# Minibinder variants against Slackia RecX

Target, the regulatory protein RecX from Slackia (possibly a single domain): MPYVGGDEFLGVAREPVTRDPSEEESKAFSAVLRFLAARDRCAADMDRKLADKGFDADTRASAIERAQACGLLDDARYAGSFIRMRVAQSKGRMRIERELEESGIALSDVPGWPDDFFGGESEADRAYASLVARPPRRSRDVRATAYRRLVRKGFAPSAARSAACRYAENDAYFSRMDEA

Starting binder, a 74-residue minibinder: SEELIRALRRELEALEDAAAAFKEYRRSNGDDDPALNRPIRRAFRVELADLIERLERAREEERRRRRRRRRRRR

Predicted starting complex, target first:
């Protein structure tokens, strides 16, 4: 006769081996790592990615909290890198703020916003510099063409108007002199 | 169980592929931000080690189940 061990002797069945909730959390955290392998992400985008993979809300929240605790997700770090990239692309402040809001990042959570990202340069000066660096195509109305481009880039109407007027005065003046 | 072993093996392979893709991306693009890359590499190592340990435990539990079945059938 086989020896009766302690668990068998007690006569109480342990919970059956079933799907472990921590297994789902581990799978979700592994998915976080796989998504981060491609690029840095904000927490809201990661949550959408995990939802698309079919993880439930509690599992997603747990995986994201763990990733944040490890420094793998950091919205302030993400926002800083994003802003620096968009400034380098000559995007205006209004567009950058809109894009951060769409990503679920409050501007109050971005350290040093806005002053640390522009080096003391005004939006009007940034807008003007962008026109000088990449001149608009020749047109009958250079000021209107420049203004439209700057608004598309996300400069506020006042900054875009100021820069477009300044650019058109210089461009039209010199172009007329050179052509004459 | 065999199902658990197969599932853990699939997860391990997927995580190894992601780790390799991350290393290749960094090599190819020359983008090496230590503040971001070091925590990610560390997290990959920790998760790979955990999956390996869980797979080994699942295999050992399956061996114990097989030994118990053989004893009951002698």
């Amino acid at each position: 006769m086989p020896y009766v061990g302690g668990d068998e002797f007690l006569g109480v069945a342990r919970e059956p081996v079933t799907r472990d909730p921590s297994e789902e959390e581990s799978k979700a955290f592994s998915a976080v790592l796989r998504f981060l392998a491609a690029r840095d992400r904000c927490a809201a985008d990661m949550d959408r990615k995990l939802a698309d993979k079919g993880f439930d809300a509690d599992t997603r929240a747990s995986a994201i909290e763990r990733a944040q605790a490890c420094g793998l997700l950091d919205d302030a770090r993400y926002a800083g890198s994003f802003i620096r990239m968009r400034v380098a692309q000559s995007k205006g402040r209004m567009r950058i703020e809109r894009e951060l809001e769409e990503s679920g990042i409050a501007l109050s959570d971005v350290p040093g916003w806005p002053d640390d990202f522009f080096g003391g340069e005004s939006e009007a000066d940034r807008a003007y510099a962008s026109l000088v660096a990449r001149p608009p195509r020749r047109s009958r109305d250079v000021r209107a063409t420049a203004y439209r481009r700057l608004v598309r880039k996300g400069f506020a109407p006042s900054a875009a108007r100021s820069a477009a007027c300044r650019y058109a005065e210089n461009d039209a003046y010199f172009s007329r002199m050179d052509e004459a | 169980s065999e199902e658990l072993i197969r599932a853990l093996r699939r997860e391990l392979e997927a995580l190894e592929d992601a780790a390799a893709a991350f290393k290749e991306y960094r090599r190819s693009n020359g983008d090496d931000d230590p503040a971001l890359n070091r925590p990610i590499r560390r997290a990959f190592r920790v998760e790979l080690a955990d999956l390996i340990e869980r797979l080994e435990r699942a295999r050992e539990e399956e061996r114990r189940r097989r030994r118990r079945r053989r004893r009951r059938r002698r």

The site was a mostly helical face of RecX, with a nonpolar patch formed by F29, L33, A37 and the loop residue L72. Polar and charged target residues bordered it, including S26, K27, S30, R34, D40 and R66. The binder met this face with two helices: helix 1 supplied E11, L15, A18 and F22, and helix 2 supplied L36, I40, A43, F44, E47 and R54.

All structures and binding outcomes here came from computation, not measurement. Each variant was built on the running best and compared with it.

## 1. A18V

For this binder, A18V was predicted to hinder binding. Binder A18, on helix 1, had rested against target R34, and with valine the complex could not be modelled reliably. Valine is branched and less suited to helices than alanine, so crowding or helix strain may have contributed.

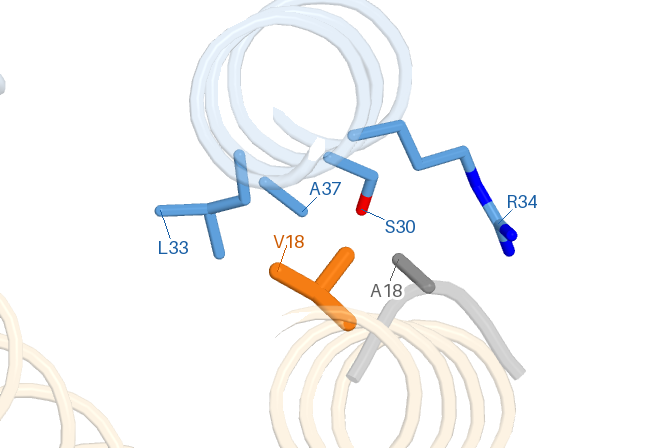
A18V near target S30, L33, R34 and A37, with the old side chain in gray, the new one in orange and target residues in blue. These views use one predicted model apiece and draw its polar contacts as dashes; some don't hold up in repeat predictions, and the text doesn't count them.

## 2. A18G + E47V

In complex with the target, the A18G + E47V variant was predicted to bind less favorably than the running best, and its placement was uncertain. Glycine removed the methyl group that had touched target R34. On helix 2, binder E47 had lain against target F29 and L33 and formed a salt bridge with R66, which valine cannot make. Either mutation could have been responsible.

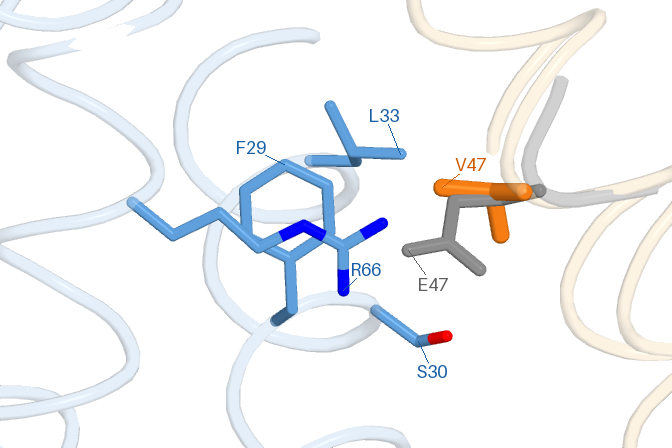
E47V overlaid on the earlier pose, with target F29, S30, L33 and R66.

## 3. E47M

Predicted binding of the target deteriorated after E47M. Methionine could in principle cover target F29 and L33 as glutamate had, but no dependable pose emerged. This spot lay near target S26, S30 and R66, so it may need a side chain capable of polar interactions as well as packing.

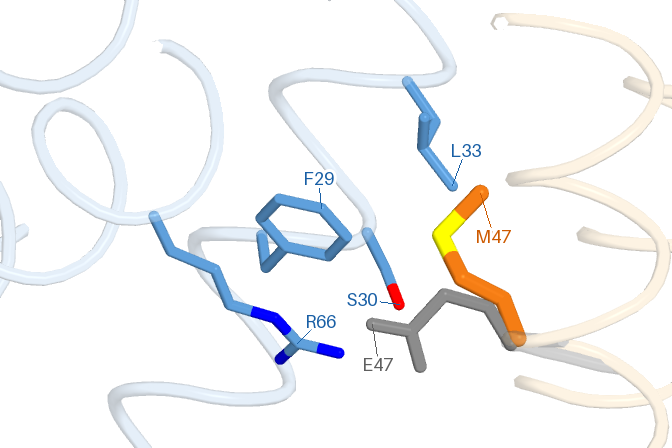
E47M overlaid on the earlier pose, with target F29, S30, L33 and R66.

## 4. L15Y + R54Q

With L15Y + R54Q in the binder, the computed binding verdict worsened. Binder L15 had sat against target S30 and L33, where a tyrosine ring might be too bulky. Binder R54 had hydrogen-bonded to target S26, which the shorter glutamine might not reach. The variant gave no trustworthy structure to distinguish these possibilities.

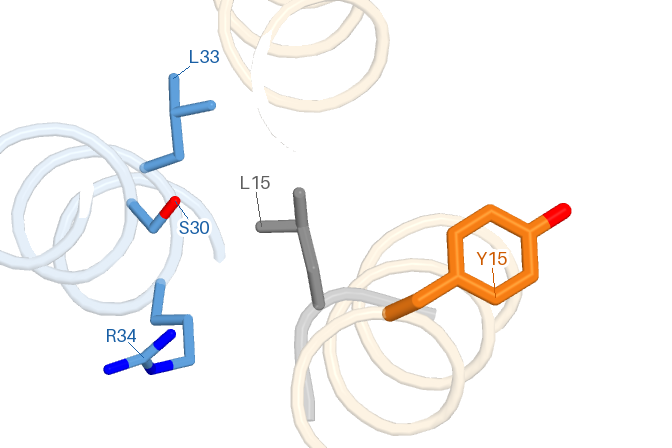
L15Y overlaid on the earlier pose, with target S30, L33 and R34.

## 5. I40A + R54F

Within the binder, I40A + R54F decreased predicted affinity for the target. Binder I40 had contacted target L72, and alanine offers much less nonpolar surface. Phenylalanine at binder position 54 could not replace the hydrogen bond to target S26. Both losses were plausible causes, but the pose was unresolved and neither was tested alone.

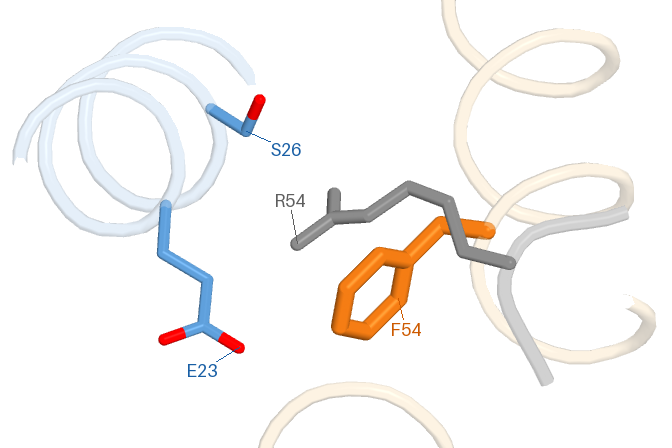
R54F overlaid on the earlier pose, with target E23 and S26.

## 6. F22Y

Carrying F22Y, the binder was expected to bind the target less readily. The ring of binder F22 had covered target A37, and tyrosine added only a hydroxyl, yet the model lost a clear docking position. A polar group may be costly beside a methyl side chain that offers no hydrogen-bond partner.

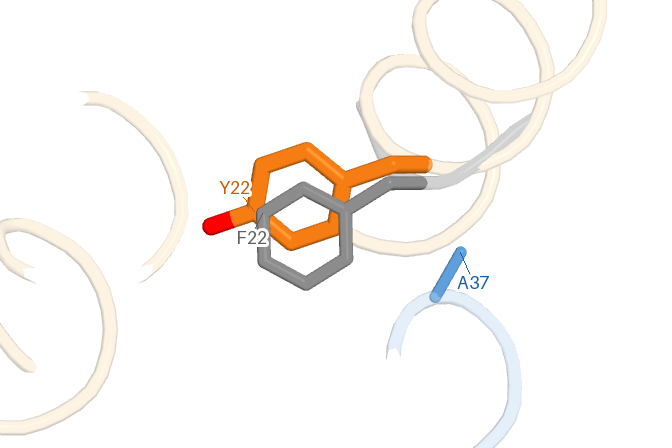
F22Y overlaid on the earlier pose, with target A37.

## 7. A14L + F44L

For this binder, A14L + F44L hindered modelled binding. Binder A14 had only grazed target R34, while F44 had spanned target L33 and A37. The pair added bulk at one position and removed an aromatic ring at the other. With no reliable pose, crowding could not be told apart from lost coverage.

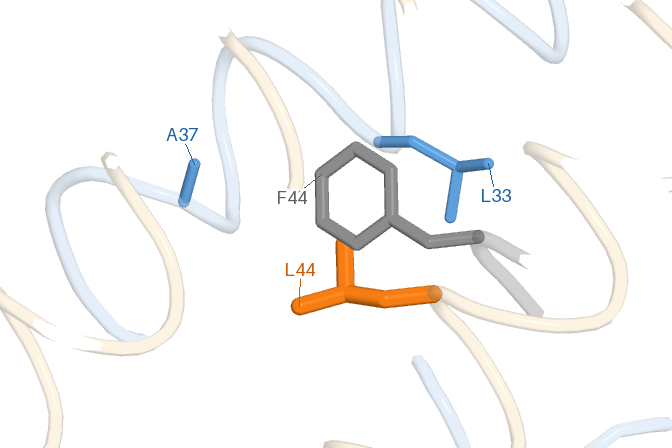
F44L overlaid on the earlier pose, with target L33 and A37.

## 8. L36Y

The L36Y variant was computed to bind less favorably than the running best. Binder L36, on helix 2, had leaned on target D40. Tyrosine can donate a hydrogen bond to aspartate, but no convincing complex appeared, perhaps because the rigid ring fitted poorly. The starting design remained the running best.

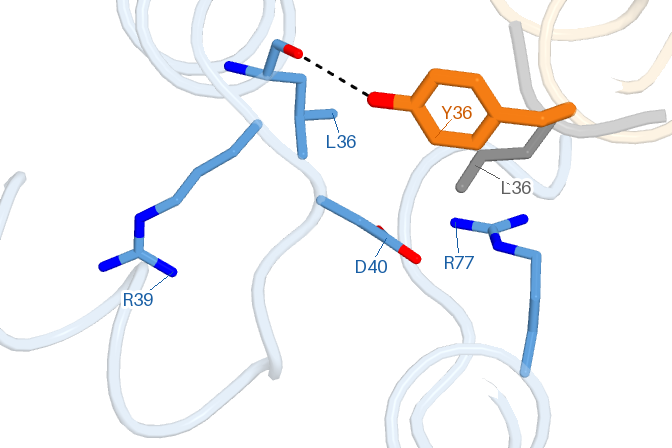
Binder L36Y with target L36, R39, D40 and R77.

## 9. A7S + E62D

Predicted binding improved after A7S + E62D. Binder A7 had made no steady target contact, whereas S7 brushed target K27, a plausible polar partner for its hydroxyl. Binder position 62 had no consistent contact before or after. The pose shifted, and one faint contact did little to explain the gain, so neither mutation could be credited alone. Both were carried forward.

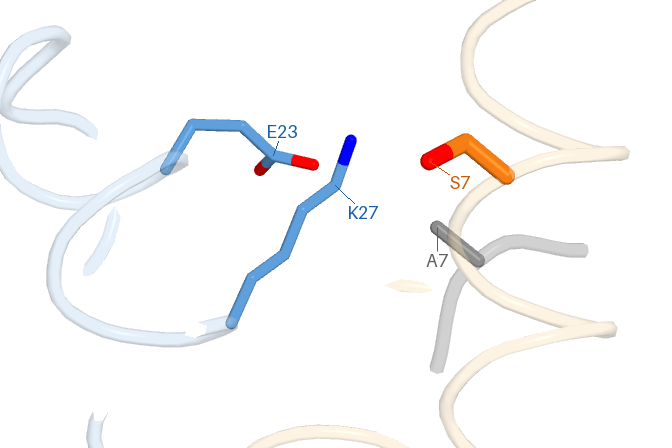
A7S with target E23 and K27.

## 10. F22Y

With F22Y in the updated binder, the computed verdict worsened. Binder F22 had still rested on target A37 after the shift, and tyrosine again left the placement uncertain. The same result on two backgrounds supported the inference that the hydroxyl was unwelcome there.

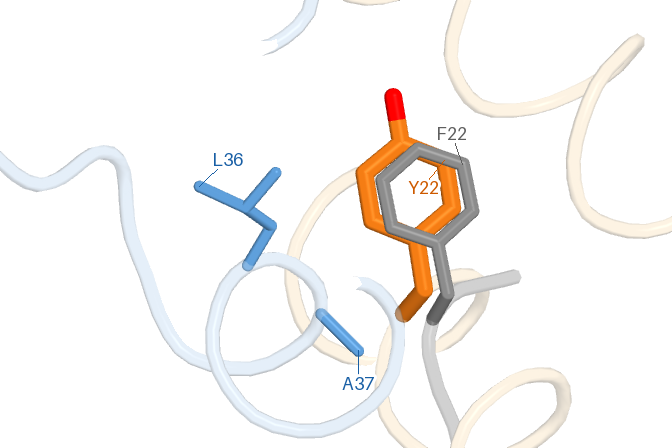
F22Y with target L36 and A37.

## 11. S7H + F22I

Within the binder, S7H + F22I sharply decreased predicted affinity. Histidine put a ring where binder S7 had lightly touched target K27, and isoleucine replaced the flat ring over target A37 with a branched chain. No credible pose remained. Nonpolar character alone may be insufficient at position 22, although S7H could also have caused the drop.

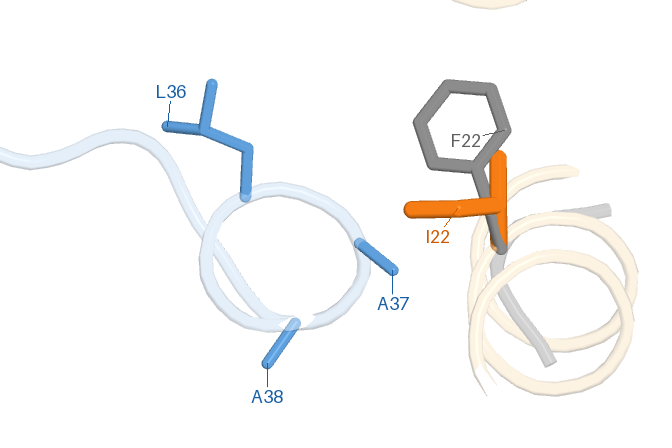
F22I overlaid on the earlier pose, with target L36, A37 and A38.

## 12. F44Q

Carrying F44Q, the binder was expected to bind far less readily. In the running best, binder F44 had pressed on target L33, and the glutamine variant could not be placed reliably. Trading a large hydrophobic ring for a polar amide probably left the nonpolar patch poorly covered.

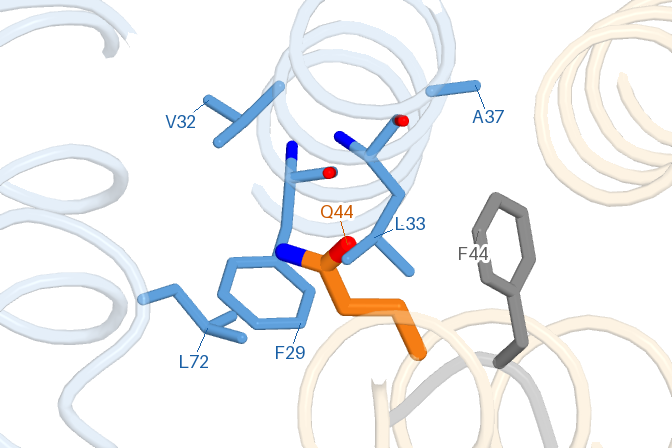
F44Q overlaid on the earlier pose, with target F29, V32, L33, A37 and L72.

## 13. E11K + F22M

For this binder, E11K + F22M strongly hindered predicted binding. Binder E11 had lain against target K27, so lysine may have introduced charge repulsion. Methionine meanwhile replaced the ring on target A37 with a flexible chain. The complex was too uncertain to apportion the loss.

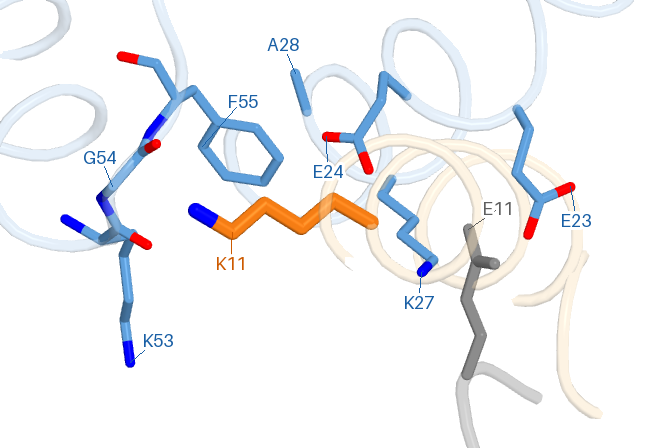
E11K overlaid on the earlier pose, with target E23, E24, K27, A28, K53, G54 and F55.

## 14. E47H

In complex with the target, the E47H variant was predicted to bind more favorably than the running best. Binder H47 gave up the salt bridge with target R66 but kept the contacts with F29 and L33. It also nestled against target S26 and S30, hydrogen-bonding to S30 and to the backbone of S26. The pose shifted, and binder I40 gained a contact with target L36.

The salt bridge was therefore dispensable. Histidine probably suited this boundary because its ring can both pack and form hydrogen bonds, whereas valine and methionine, tried on the starting design, offered mainly packing. E47H was carried forward.

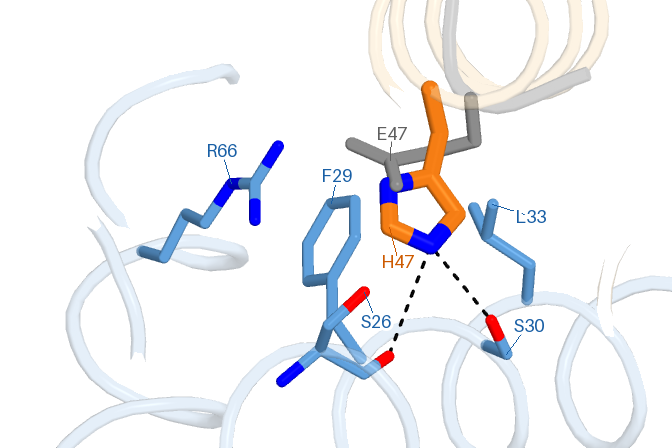
E47H with target S26, F29, S30, L33 and R66.

## 15. L36F

Predicted binding deteriorated steeply after L36F. Binder L36 had still contacted target D40, and phenylalanine yielded no dependable pose. Since tyrosine had also lost ground here, the aromatic ring seemed a likelier problem than the hydroxyl.

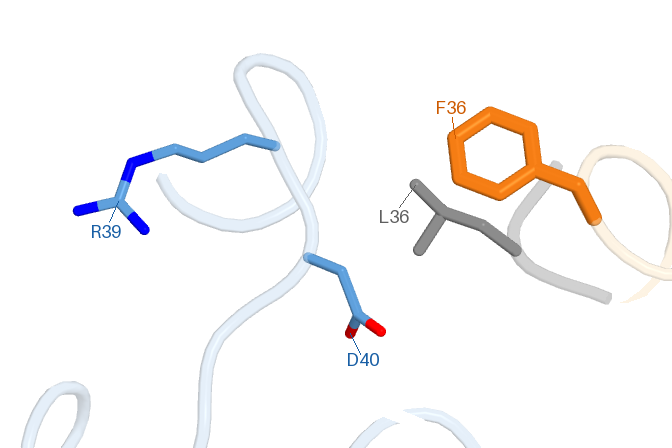
Binder L36F overlaid on the earlier pose, with target R39 and D40.

## 16. P39K

With P39K in the binder, the computed verdict improved greatly. Binder P39, on helix 2, had only skimmed target C70, G71 and L72, whereas K39 settled against G71. On helix 1, binder R26 gained contacts with target A37 and R39 and a hydrogen bond to the backbone of target L36.

Lysine made no salt bridge, so its charge was not an obvious explanation. Removing proline, which constrains the backbone and lacks an amide hydrogen, may have let the helices seat better. P39K was carried forward.

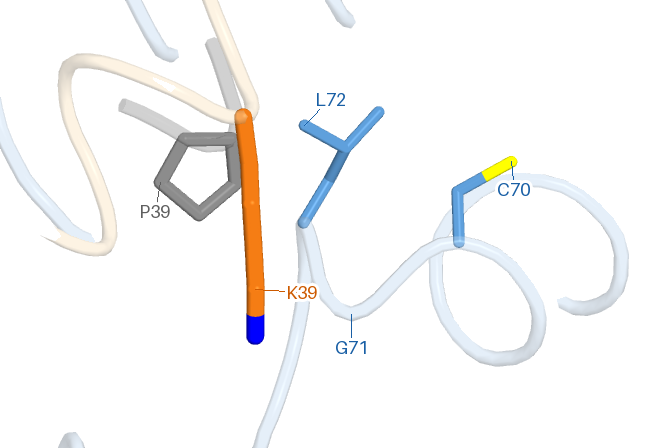
P39K with target C70, G71 and L72.

## 17. A18V + R45A

Within the binder, A18V + R45A greatly decreased predicted affinity. The binder took a different pose, in which V18 lost the contact that A18 had made with target R34. Binder R45 had made no steady contact, but A45 now lay on target L33 and A37. These new contacts evidently did not compensate for the rearrangement. The result agreed with the earlier loss from A18V alone, though R45A may have contributed.

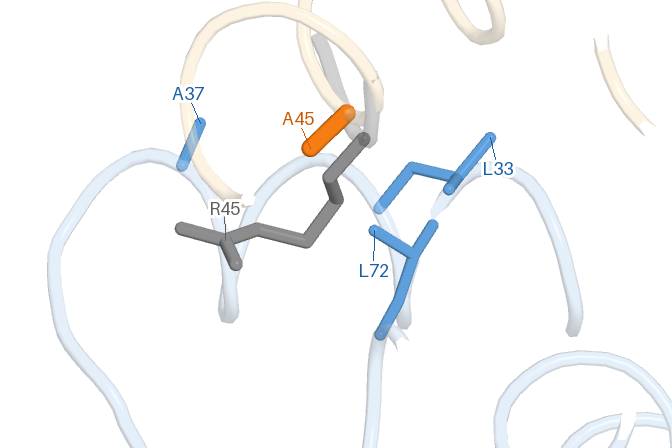
R45A with target L33, A37 and L72, the old binder overlaid on the new pose.

## The best design and what RecX wants

The best design was variant 16, carrying A7S + P39K + E47H + E62D. It was predicted to bind far better than the start, with a confidently modelled interface.

Its sequence: SEELIRSLRRELEALEDAAAAFKEYRRSNGDDDPALNRKIRRAFRVHLADLIERLERAREEDRRRRRRRRRRRR

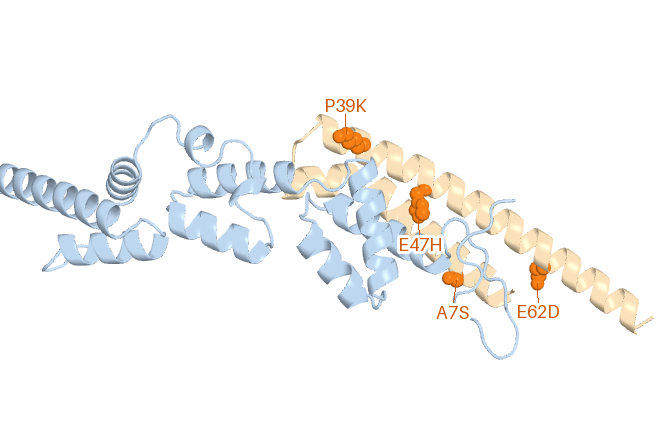
The whole final complex, with the target in pale blue, the binder in pale orange and side chains that differ from the start as orange spheres.

The predictions favored a nonpolar center, with binder L15, I40, A43 and F44 covering target L33, L36, A37 and L72. They preferred phenylalanine at binder position 22 over target A37, a small alanine at 18 against target R34, and leucine at 36 beside target D40 and R77. Histidine at 47 suited the meeting of target F29 and L33 with S26 and S30, and lysine did much better than proline at 39, next to target G71.

Polar side chains held the rim of the final model. Binder S7 hydrogen-bonded to target K27, E11 did so to S26 and S30, and R54 formed a salt bridge with E23, although none was tested alone. Binder R26, N29 and D31 hydrogen-bonded to the target backbone at L36, A38 and D40, respectively.

The predictions argued against valine at binder position 18, tyrosine at 22, aromatic rings at 36, a polar amide at 44 and a purely nonpolar side chain at 47. Reversing the charge at 11 or giving up arginine at 54 also looked unfavorable, but that evidence came only from paired mutations.